Researcher: What surface does this nanobody cover on spermidine N1-acetyltransferase from Gammaproteobacteria? Here are the sequences.

Target: MSYSEIESLIKAEQMRQKKSFIDTDDIDKYIFKIKSNAEFITHYTSGQCAGFIAFYCNEPTKKIAFITLVLLAPEFRGKGLASNLINYVIEHCKKNKFEKCSLEVRKDNLSAIKLYEKHGFKIKQDCDAKLLMSISF

Starting nanobody: EVQLVESGGGLVQPGGSLRLSCAASGRTFSIIVMGWFRQAPGQEREFVALIIMAAGITDYSDSAKGRFTISRDNAKNTVYLQMNSLKPEDTGVYFCAALLGGLDSKQYWGQGTQVTVSS

A model of the two together, with the target as the first chain:
Amino acid sequence: MSYSEIESLIKAEQMRQKKSFIDTDDIDKYIFKIKSNAEFITHYTSGQCAGFIAFYCNEPTKKIAFITLVLLAPEFRGKGLASNLINYVIEHCKKNKFEKCSLEVRKDNLSAIKLYEKHGFKIKQDCDAKLLMSISF
Amino acid sequence: EVQLVESGGGLVQPGGSLRLSCAASGRTFSIIVMGWFRQAPGQEREFVALIIMAAGITDYSDSAKGRFTISRDNAKNTVYLQMNSLKPEDTGVYFCAALLGGLDSKQYWGQGTQVTVSS
């Protein structure tokens, strides 16, 4: 049930942005992968999914956690919810004794880059169209 | 398989209104997102609006915000685009689109309906 709401939000954003959102020929494989392997923190408002963060924090050596997706329902954007979700993941990683949390972000997504920098993420690698950003604990 | 049929296009004066309809048939129980795109001559198809069918969550392009409203009737598997304060730059062919849940990642398209905003 909760995954159907996540699927709907992902597919709506893919319709809006196409490959600028998730660069894949098979969005269903991506959704299946994150549903099978990622952890989710979902925020509900009045019974409606307002947004979620999907991340990997299960690597046995506890070296690097990875945020794979932060997505808000359109009406909840620009209200600080993304910051709250990022903070929850950071605290989750600290509680689980992980050394780092990393993510990839498109270079042209300046607002997301600024948001991650505000939370202590730093640019670690320039990968053509994307940046690898990390925070160390 | 899903088929999408648009209707409601036409010729309208600047400042006028039109209401487009898109009726879905086939495996409609699988549809999770429907939306509208438009294409002006010589230009690429551009996003206008979408709606998540179960939740009623909507999203709009910058050019559509405040003037257009997307809505749905789940019993009829139909979405509507109410277009107000129409401008000549809104002229184009309007296409309905749908995305299904589950293992079908194909985006389905209607044949389009012409909207012309002209004096």
């Amino acid at each position: 049930m909760s995954y159907s709401e996540i699927e709907s939000l992902i597919k709506a954003e893919q319709m809006r942005q196409k490959k600028s959102f998730i660069d894949t020929d098979d969005i269903d494989k991506y959704i299946f992968k994150i549903k099978s392997n990622a952890e989710f923190i979902t925020h509900y408002t009045s019974g409606q999914c307002a947004g979620f963060i999907a991340f990997y924090c299960n690597e046995p050596t506890k070296k690097i956690a990875f945020i794979t997706l932060v997505l808000l329902a359109p009406e909840f954007r620009g209200k600080g919810l993304a910051s709250n979700l990022i903070n929850y993941v950071i605290e989750h990683c600290k509680k689980n004794k992980f050394e780092k949390c990393s993510l990839e972000v498109r270079k042209d997504n300046l607002s997301a880059i600024k948001l991650y920098e505000k939370h202590g993420f730093k640019i670690k690698q320039d990968c053509d169209a994307k940046l690898l950003m990390s925070i160390s604990f | 398989e899903v088929q999408l049929v648009e209707s409601g296009g036409g010729l309208v004066q600047p400042g006028g209104s039109l209401r487009l309809s898109c009726a879905a048939s086939g495996r409609t129980f699988s549809i999770i997102v429907m939306g509208w795109f438009r294409q002006a001559p010589g230009q690429e198809r551009e996003f206008v609006a979408l709606i998540i069918m179960a939740a009623g969550i909507t999203d709009y392009s910058d050019s559509a915000k405040g003037r257009f409203t997307i809505s749905r009737d789940n019993a009829k598997n139909t979405v509507y685009l109410q277009m107000n304060s129409l401008k000549p730059e809104d002229t184009g062919v309007y296409f309905c689109a749908a995305l299904l849940g589950g293992l079908d990642s194909k985006q389905y398209w209607g044949q389009g309906t012409q909207v012309t905003v002209s004096s």

Modeller: Mainly a helix from target S4 to R16, with patches around D28 and P74. Both chains are numbered sequentially, without an antibody scheme. All structures and binding effects here are model predictions, so experiments might disagree.

Researcher: Round one is I57K+A97I+G102E. Binder I57 rests on target P74, A97 grazes M15, and G102's backbone hydrogen-bonds to E7 and K11. Weaker or stronger?

Modeller: Much weaker, the prediction says, with no reliable pose. A glutamate near target E7 may be repelled, but any of the three could be responsible.

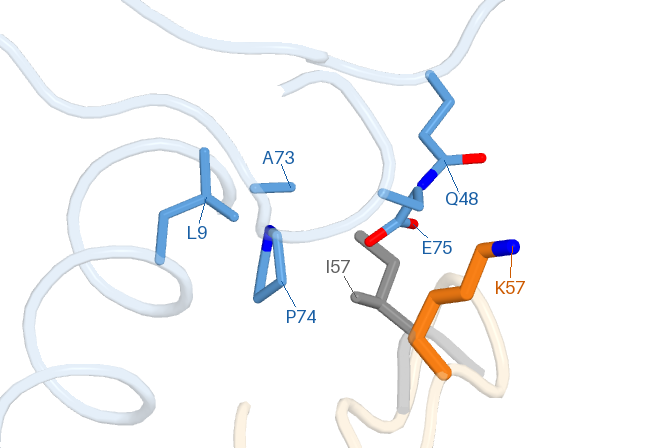
I57K near target L9, Q48 and P74, with the old side chain gray, the new one orange and target residues blue. Only one of the repeated predictions is pictured each time, with dashes for its possible hydrogen bonds; only those that persist from model to model count as bonds in the text.

Researcher: In V33L+I52V+L100A, binder V33 and I52 cover target S8 to M15, and L100's backbone bonds to K11. What happens to binding?

Modeller: It falls sharply in the model, and the placement becomes uncertain. Resizing side chains against the helix may spoil a close fit.

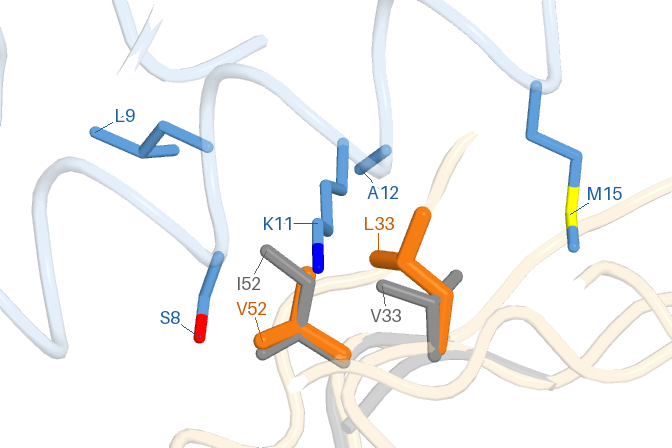
V33L and I52V laid onto the earlier pose, beside target S8, A12 and M15.

Researcher: Binder A54 has no steady contact. Would A54I give me a better binder?

Modeller: No, a worse one is predicted. There is no dependable pose to explain why.

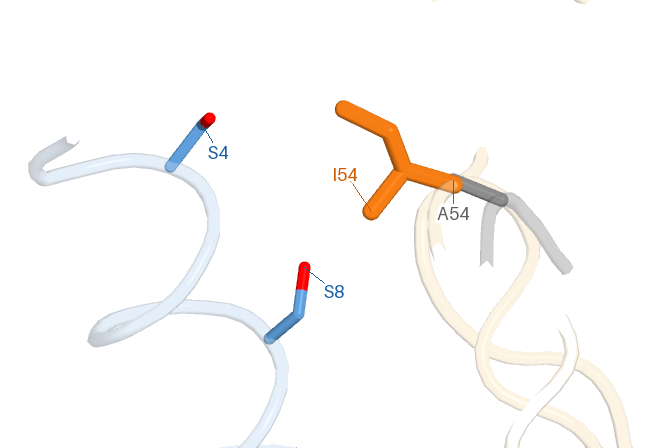
A54I near target S4 and S8.

Researcher: Binder S105 makes a backbone hydrogen bond to target D28. Is S105R a weaker or stronger partner?

Modeller: Far weaker, it appears, with no settled pose. Arginine could complement the nearby acids, but may be too large here.

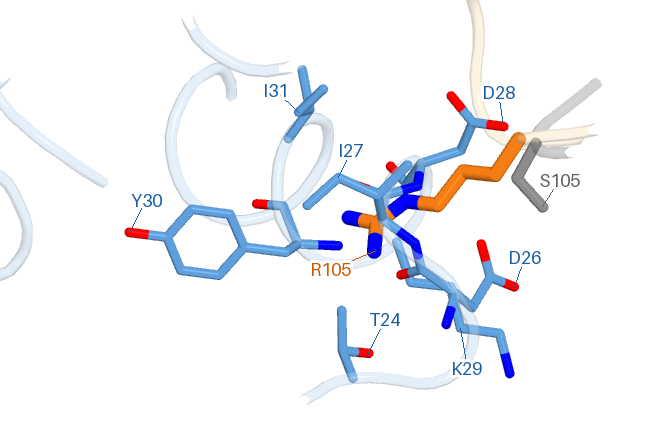
S105R laid onto the earlier pose, near target D26, I27 and D28.

Researcher: How does A55N affect binding? That CDR2 alanine has no steady partner.

Modeller: Predicted binding improves, making this the best design so far. Binder N55 gains a backbone hydrogen bond to target Q48, which may outweigh the loss of D104's bond to target D28.

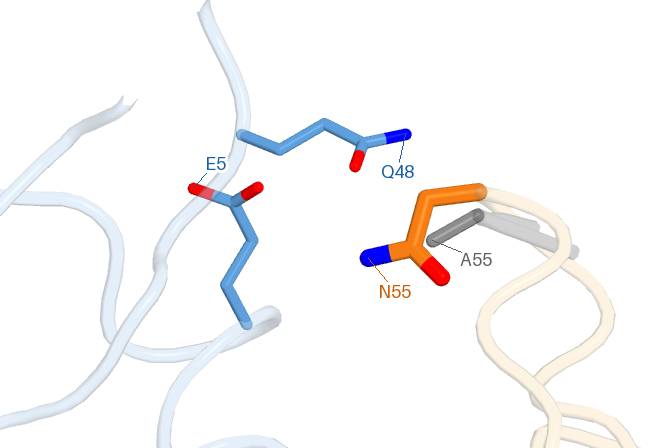
A55N near target E5 and Q48.

Researcher: Would G101Y+D104E+S105T improve on that? Binder G101 and D104 skim target K11 and its surroundings, while S105 holds D28.

Modeller: No, it is predicted to be much worse and finds no convincing pose. Enlarging all three could crowd CDR3.

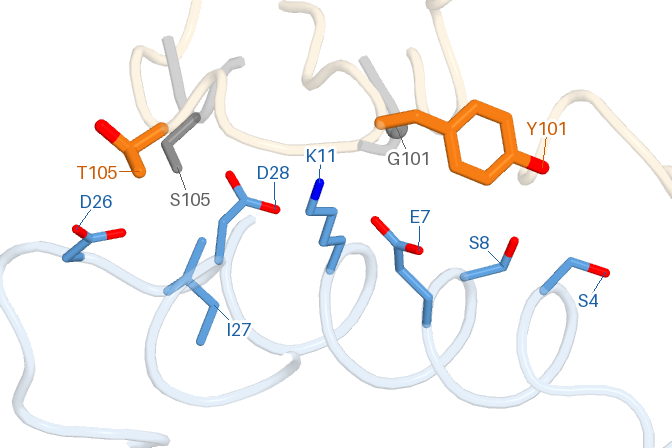
S105T and G101Y near target E7, K11 and D28.

Researcher: Take L50Y+D59W. Binder L50 contacts target A12, M15 and R16; D59 lies near E13 and P74 and forms a salt bridge with R16. Weaker or stronger?

Modeller: Weaker, as modelled. Y50 hydrogen-bonds to target E13, W59 lies against R16, P74 and R77, and binder D104 regains its bond to D28. These gains probably cannot repay the lost salt bridge.

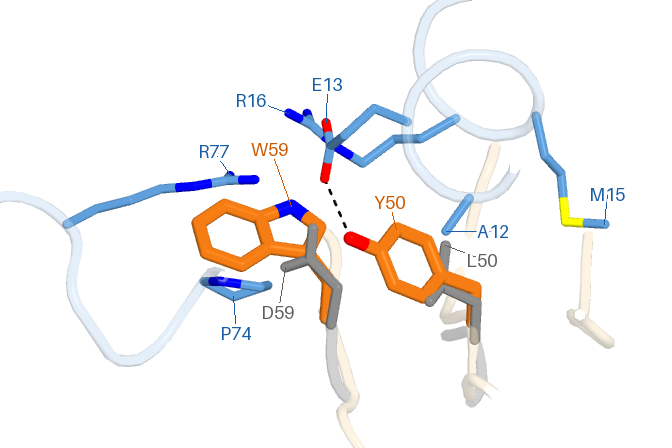
L50Y and D59W near target E13, R16 and R77.

Researcher: And the effect of F29S+L50Y+G101N? Binder F29 has no steady contact, L50 lies on the helix, and G101 brushes target E7 and K11.

Modeller: Enhanced binding is predicted, so this becomes the best design so far. Y50 sits on target A12 and R16, while S29 and N101 add no contacts. Binder D59 gains a salt bridge to target R77, and S105 a hydrogen bond to D26. Those may explain the gain, though no single mutation can claim it.

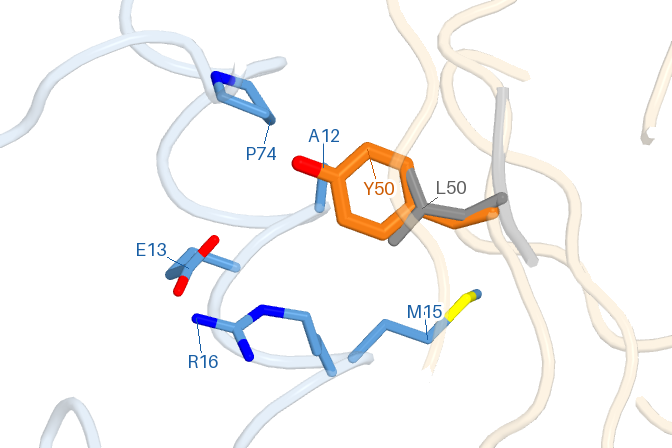
L50Y near target A12, M15 and R16.

Researcher: Would Y50L+D104S be better still? It replaces that tyrosine and an aspartate just reaching target K11 and D28.

Modeller: No, the prediction is worse. L50 recovers target M15 and S104 stays marginal, but binder S105 loses hydrogen bonds to D26 and D28, a plausible cost.

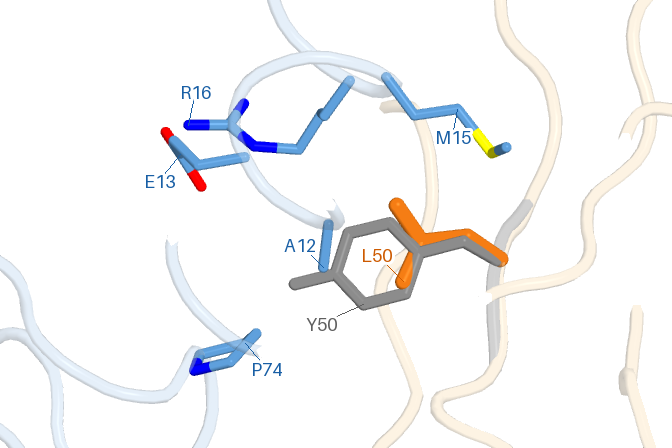
Y50L near target A12, M15 and R16.

Researcher: What about I32P+D104Y? Binder I32 leans on target E7 and K11, and D104 remains peripheral. Weaker or stronger?

Modeller: Much weaker, it appears. P32 only grazes the helix and Y104 finds no steady partner. Binder N101 gains a bond to target K11, but G102's bond to E7, S105's to D26 and D59's packing on R16 vanish, suggesting a broadly loosened interface.

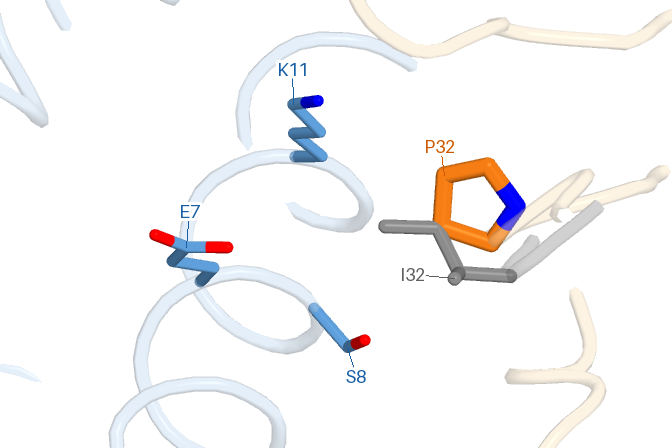
I32P near target E7, S8 and K11.

Researcher: D104M+S105A changes that aspartate and the serine bonded to target D26 and D28. What is the consequence?

Modeller: Greatly reduced binding in the model, without a trustworthy pose. Alanine lacks serine's hydrogen-bonding hydroxyl, though methionine may share the blame.

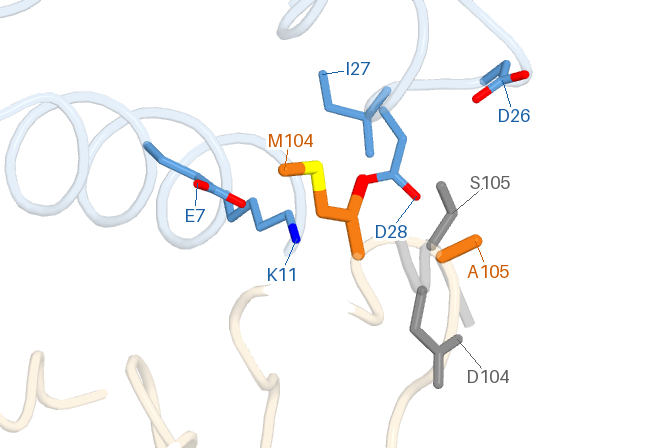
D104M and S105A near target K11, D26 and D28.

Researcher: Binder D59 pairs with target R16 and R77, and G102's backbone with E7. Should I order D59Y+G102K?

Modeller: No, expect a far worse binder, with no clear placement. Tyrosine cannot form those salt bridges, and lysine may not fit where glycine does.

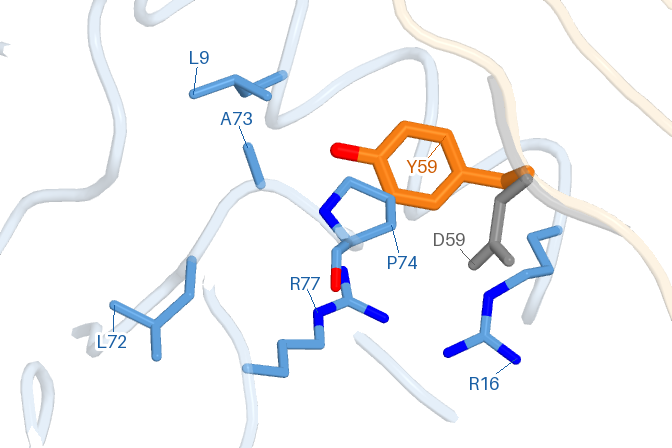
D59Y laid onto the earlier pose, near target R16, P74 and R77.

Researcher: Is I57Y+G102Q weaker or stronger? Binder I57 touches target Q48 and P74, and G102 bonds to E7.

Modeller: Far weaker by prediction, and its pose is unresolved. Acidic, basic and neutral replacements for G102 have all accompanied large losses, hinting that the loop needs glycine's flexibility, though none came alone.

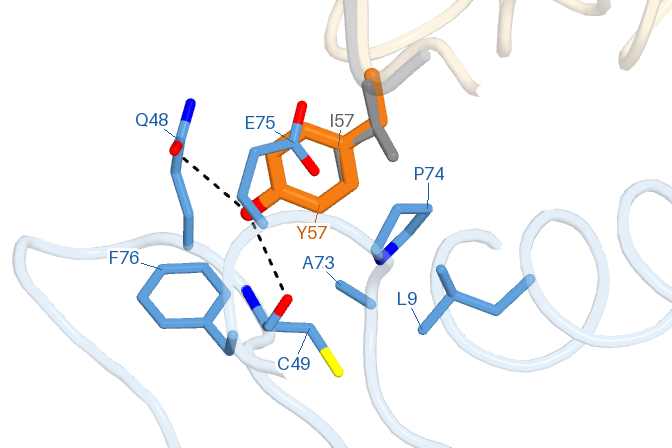
I57Y near target Q48, A73 and P74.

Researcher: How does G35I+N55E+S105R fare? Binder G35 skims target M15, N55 now only brushes Q48, and S105 bonds to D26 and D28.

Modeller: Modelled binding drops steeply, leaving no credible pose. S105R was damaging alone and could account for this.

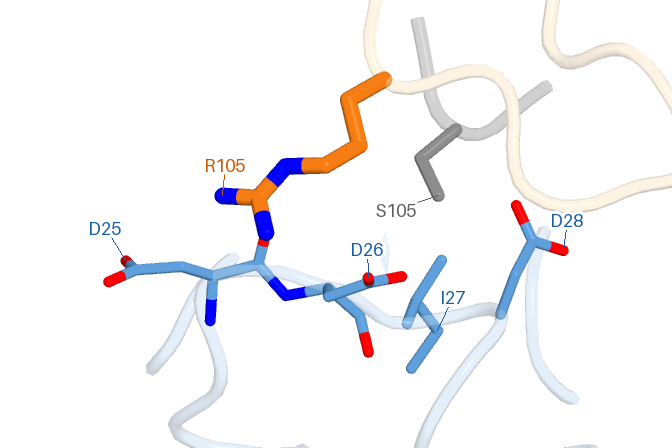
S105R laid onto the earlier pose, near target D25, D26 and D28.

Researcher: Binder L99 nestles against target K11 and M15. Would L99M be an upgrade?

Modeller: No, it is predicted to be about equivalent, so leucine stays. Methionine keeps both contacts, presumably because it is similarly sized and hydrophobic.

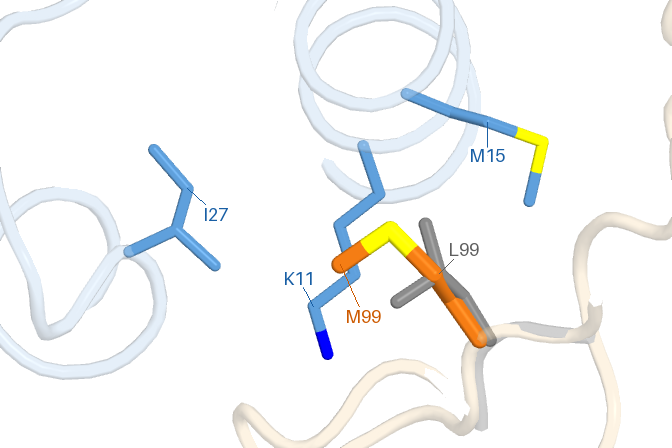
L99M near target K11, M15 and I27.

Researcher: K106E reverses the charge of a binder residue without steady target contact. Weaker or stronger?

Modeller: Much weaker, it appears. E106 also has no partner, but neighbouring S105 loses hydrogen bonds to target D26 and D28. Added negative charge may push the loop from that acidic patch.

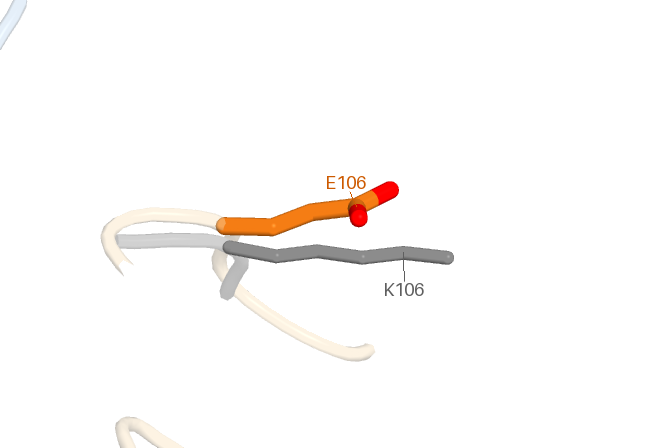
K106E, with no target residue close enough to draw.

Researcher: What does I32L+A54I do to binding? Binder I32 lies against target E7 and K11, while A54 has no steady contact.

Modeller: It enhances predicted binding and is kept. L32 covers target E7 and S8, and I54 reaches S4 and E5, although binder S105 loses its bond to D26. Wider coverage of the helix may help. A54I alone hurt earlier, so its value seems to depend on I32L or the intervening mutations.

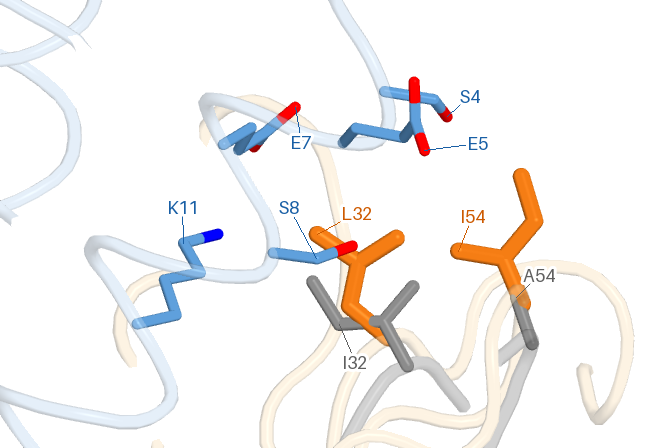
I32L and A54I near target S4, E5, E7 and S8.

Researcher: Which design is best overall?

Modeller: That one, carrying F29S+I32L+L50Y+A54I+A55N+G101N. It is predicted to bind far better than the start, with moderate confidence in its interface.

Final nanobody: EVQLVESGGGLVQPGGSLRLSCAASGRTSSILVMGWFRQAPGQEREFVAYIIMINGITDYSDSAKGRFTISRDNAKNTVYLQMNSLKPEDTGVYFCAALLNGLDSKQYWGQGTQVTVSS

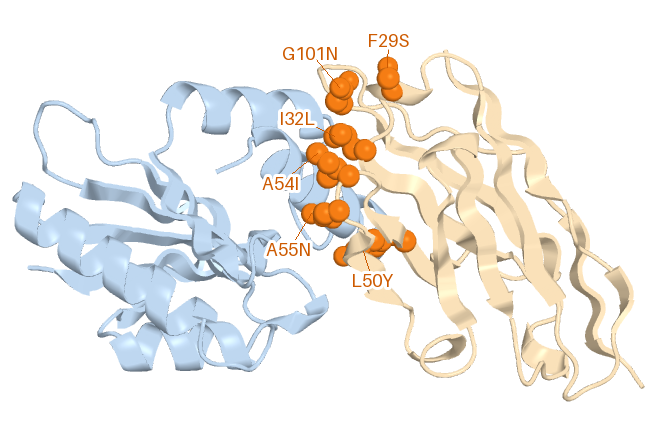
The final complex, with the target pale blue, the binder pale orange and side chains that differ from the start as orange spheres.

Researcher: So what does this target want from a binder?

Modeller: The predictions favor hydrophobic cover along its helix: binder L32, I52 and I54 over the start, V33, F37 and leucine or methionine at 99 around target M15, and aromatic F47 and Y50 against target R16. Binder I57 covers target P74, and acidic D59 pairs with target R16. In CDR3, they favor backbone hydrogen bonds from L100, G102 and S105 to target K11, E7 and D28, respectively, with 102 and 105 kept small.

They argue against arginine at binder position 105 and glutamate at 106. Less certainly, since these came in combinations, avoid replacing binder G102, putting aromatics at 59 or placing proline at 32.